The target is a stress-response A/B barrel domain-containing protein, with the sequence: MIRHIVFFTVPEENRDAVRKGLSGLTAIPHALKLEIGENVKKDQWGNSVDFIVYGEFENEAALAAYKADPAYDLSTRTVKPLRETRVAADFNSDTAVKAPIR

The starting nanobody, numbered sequentially along its chain, is: EVQLVESGGGLVQPGGSLTLSCAASGFTISDYTLAWYRQAPGKKRELVAGVTDFGITVYMDSVKGRFTISRDNAKNSVYLQMNSLRAEDTAVYYCAAYRSGFYGRGTMYWGQGTLVTVSS

Computed backbone of the complex, before any changes:
């Protein structure tokens, strides 16, 4: 399973527009789970992130199909001029170090 | 019933102009991002131009300065003005409307397409 994580920083005046632009990603199939989150900003070590895209995909092919969807290109290109930074990571949860369930 | 209906396609000479229109029915476009896509034979469907409900426009690089997307919420319509047409612009052009699935099933609504042919 692939965990897809994208962080955004966004100027305050653009937050409503970015929230709306990112929410369009939820119309795209292929994800087992897809969420657009707003950062709760409770970390005392510094916390500049405004929005999180979190996705779970069965495999890399499903992630690739998600990114190839027409709505993905439209959403990302309309958000790009409104955001400051975008940092993305994908990891395979099958090979991740995990805490035991209690 | 949700529909997007394109019109304005046809045969045009290189350097010519066309205006494509797309009329929406069964929903109001005011909260939607609207777009034009095109598909040439043997190629993938590609984003040509888009406009958000906040007025942000995007264009593919090859059409910048030649094509203009516009929306008219009062007429529930989106337009594509195509100028300085080239042979490589030959394709079926599709109107699309896009909104978050939060207020309904996540959908990208598509028109049936209108053919644009640029040849001498």
């Amino acid at each position: 399973m692939i965990r897809h994580i994208v962080f955004f920083t966004v100027p305050e005046e653009n937050r409503d527009a970015v929230r709306k632009g990112l929410s369009g990603l939820t119309a795209i199939p292929h994800a087992l789970k897809l969420e657009i989150g707003e950062n709760v900003k409770k970390d005392q070590w510094g916390n500049s992130v405004d929005f999180i895209v979190y996705g779970e995909f069965e495999n890399e092919a499903a992630l690739a199909a998600y990114k190839a969807d027409p709505a993905y290109d439209l959403s990302t290109r309309t958000v790009k001029p409104l955001r400051e930074t975008r940092v993305a990571a994908d990891f395979n949860s099958d090979t991740a170090v995990k805490a035991p369930i209690r | 019933e949700v529909q997007l209906v394109e019109s304005g396609g046809g045969l045009v000479q290189p350097g010519g102009s066309l205006t494509l229109s797309c009329a929406a029915s069964g929903f109001t476009i005011s909260d939607y991002t609207l777009a034009w896509y095109r598909q040439a034979p043997g190629k993938k469907r590609e984003l040509v131009a888009g406009v958000t409900d906040f007025g942000i426009t995007v264009y593919m690089d090859s059409v910048k300065g030649r094509f203009t997307i516009s929306r008219d919420n009062a007429k529930n319509s989106v337009y594509l003005q195509m100028n300085s047409l080239r042979a490589e612009d030959t394709a079926v052009y599709y109107c699309a409307a896009y909104r978050s699935g939060f207020y309904g099933r996540g959908t990208m609504y598509w028109g049936q397409g209108t053919l644009v042919t640029v040849s001498s």

All structures and outcomes described here are computational predictions, and none has been tested by experiment.

The first trial combines D53L and Y98K. Binder Asp53, in CDR2, forms a salt bridge with target Lys20, while Tyr98, in CDR3, rests against target Gly24, Ala71 and Leu74. Together the substitutions yield a far looser predicted binder, and the starting design remains the current lead. The variant cannot be placed reliably on the target. Losing a charge pair and putting lysine against a nonpolar patch could each be costly, but their effects cannot be separated.

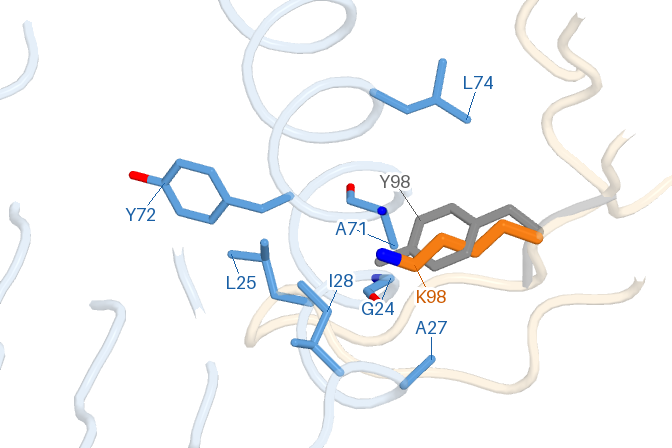
Y98K overlaid on the earlier pose, with the old side chain in gray, the new one in orange and target residues, including Gly24, Ala71 and Leu74, in blue. In every panel, a dashed line is a polar contact in that particular model; the text counts only contacts that most of the models share.

The second trial, V58W, enlarges a CDR2 valine that lies against target Arg77 and Thr78. The result is a heavy loss in predicted binding. No dependable binding geometry emerges, possibly because the indole is too large for the space valine occupies.

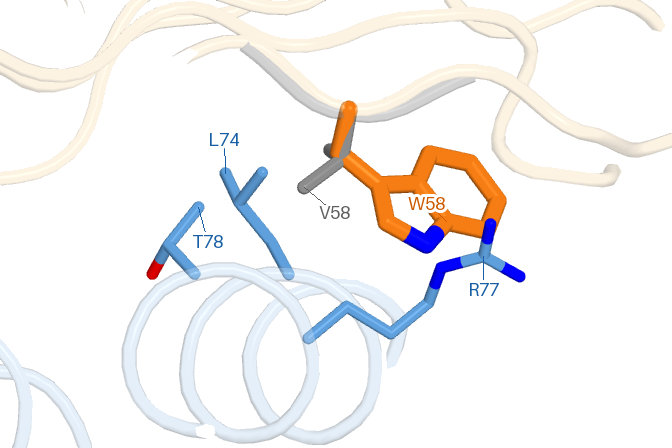
V58W overlaid on the earlier pose, beside target Leu74, Arg77 and Thr78.

The third trial pairs V58R, at the same valine, with F102A, which removes a CDR3 ring that only grazes target Thr26. This variant is predicted to bind far more loosely than the current lead, and its placement is again uncertain. An arginine beside target Arg77 may be repelled, although the alanine could also contribute.

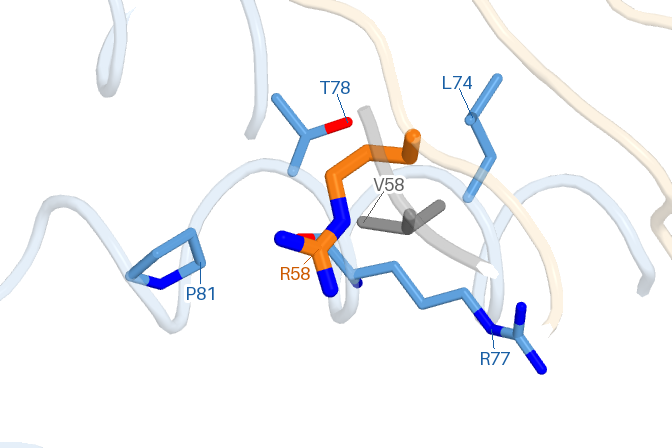
V58R with target Leu74, Arg77, Thr78 and Pro81.

In the fourth trial, Y59D replaces a CDR2 tyrosine in marginal contact with target Arg77. When it is introduced, modelled binding becomes much looser. No reliable complex is obtained, and so slight an original contact does not explain the loss. The tyrosine may instead support the nanobody's own structure.

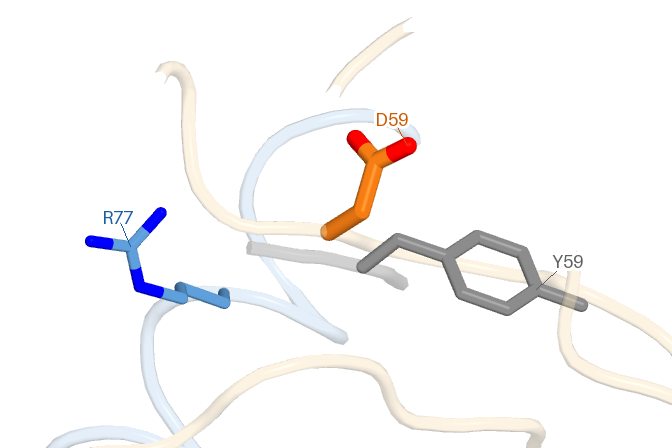
Y59D beside target Arg77.

The fifth trial makes two CDR3 substitutions, Y98W and M108L. Tyr98 contacts target Gly24, Ala71 and Leu74, and Met108 contacts target Pro70 and Ala71. The predicted grip loosens greatly, leaving no well-defined pose. Tryptophan may crowd the site or leucine may fit less well than methionine, but neither is tested alone.

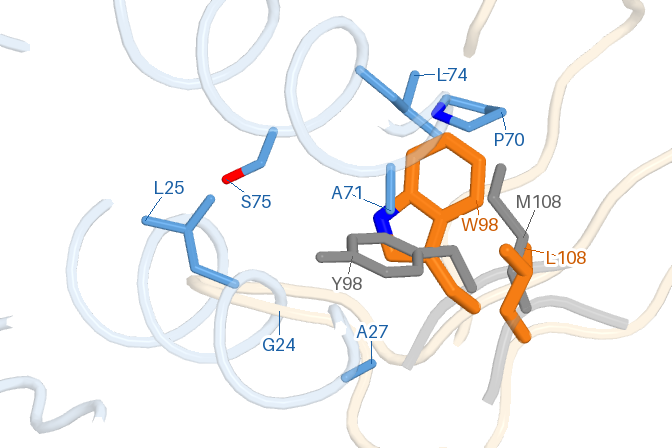
Y98W and M108L overlaid on the earlier pose, near target Gly24, Pro70, Ala71 and Leu74.

The sixth trial, Y98I, changes only the tyrosine facing target Gly24, Ala71 and Leu74. The computed verdict is an improved binder, which becomes the current lead. Ile98 keeps target Gly24 and Ala71 and exchanges Leu74 for Ala27. A compact aliphatic side chain probably suits these small, nonpolar helix residues better than a phenol ring does.

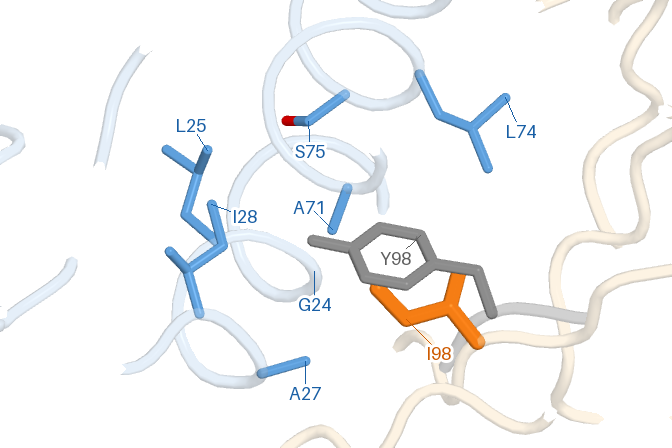
Y98I among target Gly24, Ala27, Ala71 and Leu74.

The seventh trial adds R99F and F102N in CDR3. In the current lead, Arg99 just brushes target Gly24 and Phe102 has no persistent contact. The pair yields a tighter predicted binder, and both substitutions are carried forward. Neither new residue touches the target consistently, so contacts do not explain the gain. An effect on loop conformation is possible, from either or both.

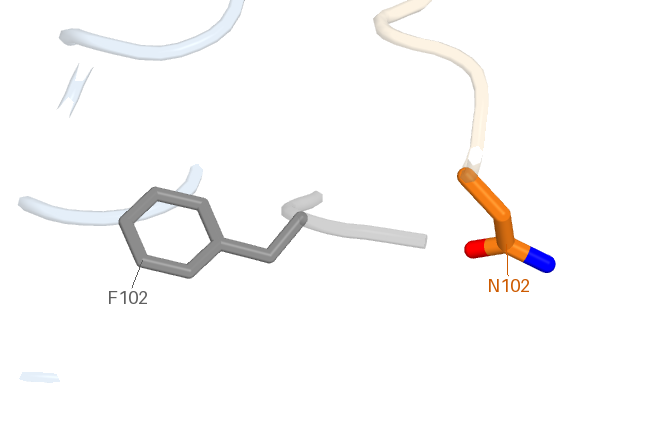
F102N, with the earlier binder overlaid on the new pose and no target residue near enough to draw.

The eighth trial repeats V58W in this new background, where the valine still meets target Arg77 and Thr78. It counts as a large loss for predicted binding. Trp58 retains only Arg77, and binder Ser100 no longer rests against target Ser23. The bulky ring may displace the nanobody enough to disturb another part of the interface.

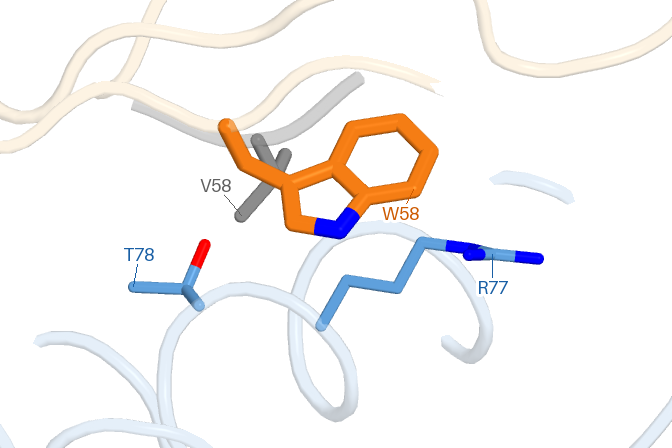
V58W beside target Arg77 and Thr78.

The ninth trial, V58Q, offers the same two target residues a polar amide in place of valine. Binding is expected to be far looser than in the current lead. Both Gln58 and binder Thr52 lose contact with target Thr78, while binder Ile98 trades target Ala27 for Leu74. Taken with the other replacements, this suggests that a short, branched, nonpolar residue at position 58 helps seat CDR2 on the helix.

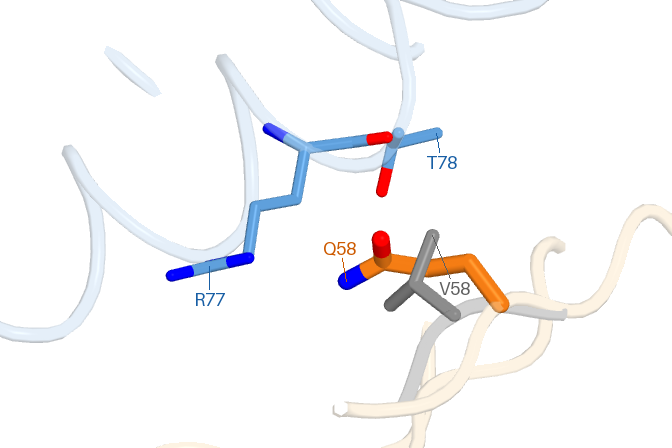
V58Q beside target Arg77 and Thr78.

In the tenth trial, M108W replaces the methionine lying on target Pro70 and Ala71. With tryptophan introduced, predicted binding is looser. Trp108 touches target Ala71 and Leu74 but leaves Pro70, which suggests that the flexible methionine follows this surface better than a rigid ring.

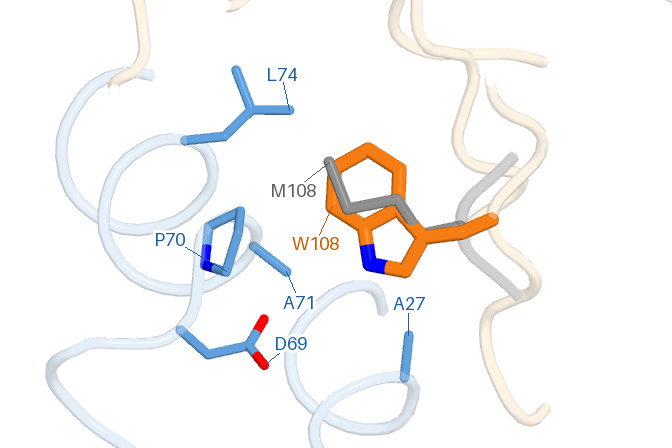
M108W with target Pro70, Ala71 and Leu74.

The eleventh trial, D31Y, alters a CDR1 aspartate that scarcely reaches target Lys20. The modelled grip neither tightens nor loosens appreciably, and the substitution is not kept. Tyr31 makes equally faint contact, so this side chain probably contributes little.

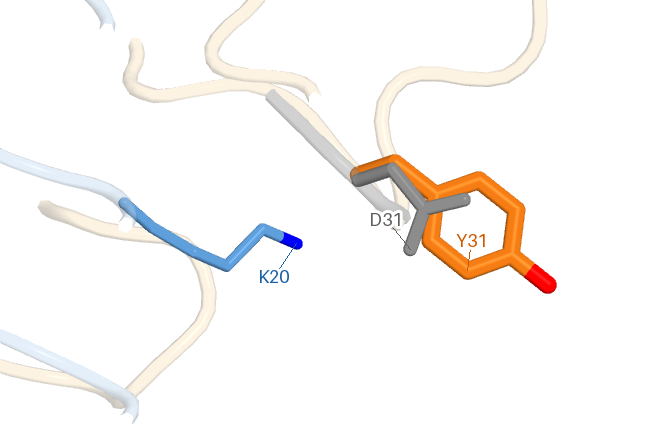
D31Y near target Lys20.

The twelfth trial, F54E, replaces a CDR2 phenylalanine that covers target Asp16, Ala17 and Lys20. The predicted verdict is a roughly equivalent binder, and the current lead stands. Glu54 still touches Ala17 and forms a salt bridge with Lys20. Meanwhile, target Ser23 gains a hydrogen bond from the backbone of binder Gly101 and loses its packing with Ser100. The new polar interactions plausibly offset the lost ring.

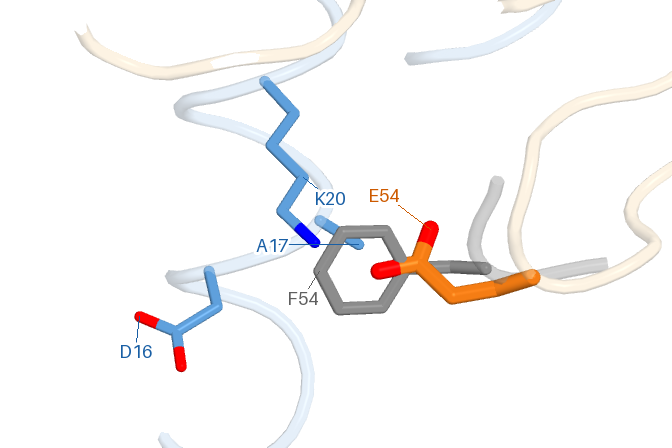
F54E with target Asp16, Ala17 and Lys20.

The thirteenth trial combines F54D, at that same phenylalanine, with I98H, at the isoleucine touching target Gly24, Ala27 and Ala71. Applied together, they yield a looser predicted binder. Asp54 makes only a salt bridge to target Lys20, and His98 contacts target Ala71 and Leu74. Binder Tyr59 and Asp61 gain polar interactions with target Arg77. However, binder Ala35 and Ser100 lose their packing against target Leu74 and Ser23, respectively, and binder Tyr37 loses its hydrogen bond to the backbone of target Pro70. A polar histidine on the nonpolar patch may shift the interface, though the aspartate could share responsibility.

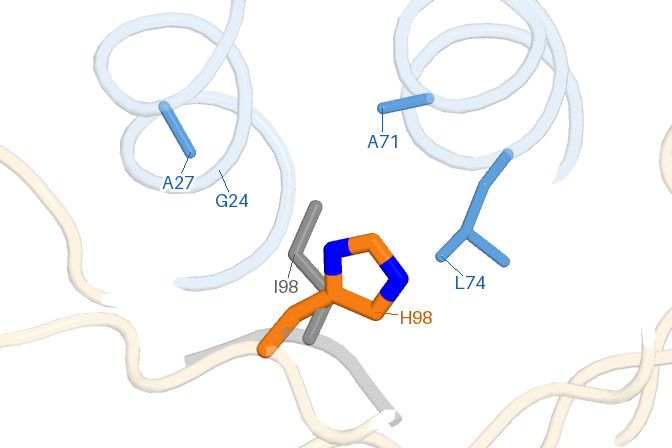
I98H among target Gly24, Ala27, Ala71 and Leu74.

In the fourteenth trial, S100H replaces a CDR3 serine that touches target Ser23 and hydrogen bonds to its backbone. The substitution is about neutral for predicted binding and is not retained. His100 contacts target Lys20 and Ser23, hydrogen bonding to the backbone of the former and through its own backbone to the latter. The added contact may merely repay the cost of burying a larger polar group.

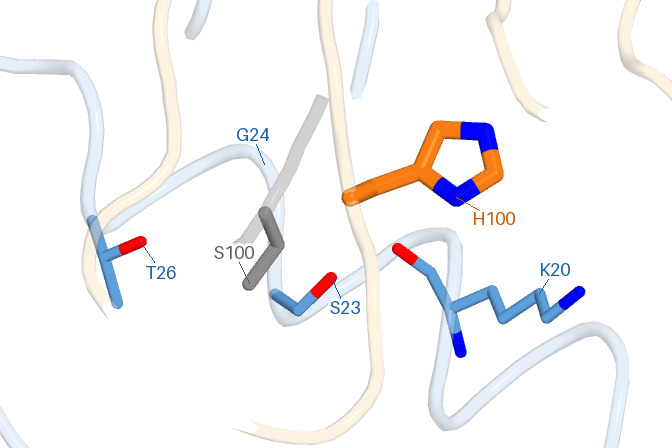
S100H with target Lys20, Ser23, Gly24 and Thr26.

The fifteenth trial, I98L, moves the branch point of the side chain facing target Gly24, Ala27 and Ala71. The variant is predicted to bind more tightly and becomes the current lead. Leu98 gives up target Ala27 and reaches Leu74 while keeping Gly24 and Ala71. The original tyrosine had these same partners, so the advantage probably lies in how well leucine's shape fits between them.

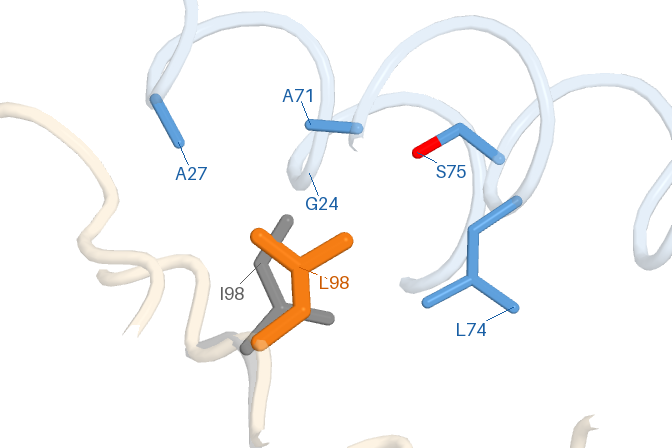
I98L among target Gly24, Ala27, Ala71 and Leu74.

The sixteenth trial, R105P, replaces a CDR3 arginine that hydrogen bonds to the backbone of target Thr26 and Ile28. With proline introduced, computed binding holds about steady, and the current lead is unchanged. Pro105 only skims Thr26, while binder Asn102 gains contact with target Lys20. That contact may compensate, or the arginine's hydrogen bonds may be worth little in competition with water.

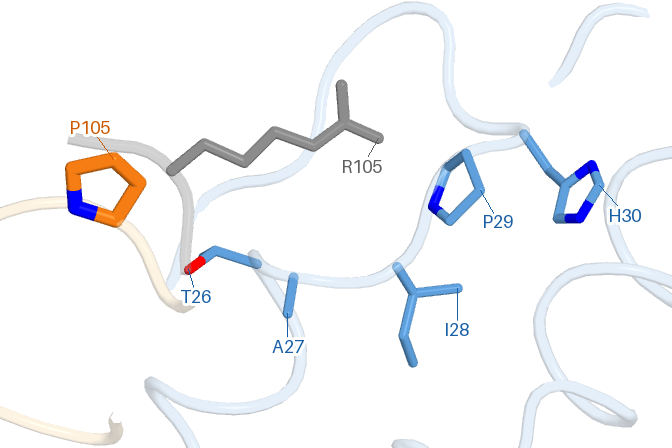
R105P beside target Thr26, Ala27, Ile28 and Pro29.

The best design overall carries Y98L, R99F and F102N and is predicted to bind far better than the starting nanobody, through a confidently modelled interface. Its sequence is: EVQLVESGGGLVQPGGSLTLSCAASGFTISDYTLAWYRQAPGKKRELVAGVTDFGITVYMDSVKGRFTISRDNAKNSVYLQMNSLRAEDTAVYYCAALFSGNYGRGTMYWGQGTLVTVSS

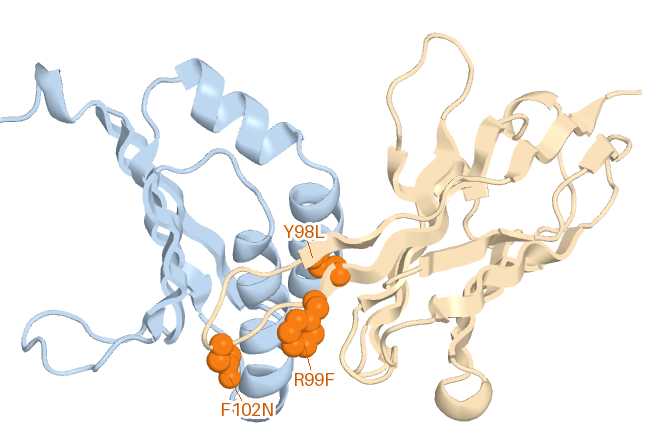
The final complex, with the target in pale blue, the binder in pale orange and the side chains of Y98L, R99F and F102N as orange spheres.

The predictions favor a binder that covers this target's helices with closely fitted, largely nonpolar side chains. At binder position 98, facing target Gly24, Ala71 and Leu74, they prefer leucine to isoleucine and isoleucine to tyrosine. They also favor Val58 against target Arg77 and Thr78, with Tyr59 retained beside it, and a flexible Met108 against target Pro70 and Ala71. Binder Phe99 and Asn102 are favored as a pair, for reasons the contacts do not reveal. Binder Thr33, Ala35, Tyr37, Leu47 and Trp110 pack around target Pro70 and Leu74 but are never varied, and the salt bridge from binder Asp53 to target Lys20 is never tested alone.

There is more freedom at binder positions 31, 54, 100 and 105, where tyrosine, glutamate, histidine and proline, respectively, each leave predicted binding about level. The predictions argue against large or polar residues at 58, aspartate at 59 and tryptophan at 108. Lysine, histidine and tryptophan at 98 also appear unfavorable, although each is seen only alongside a second substitution.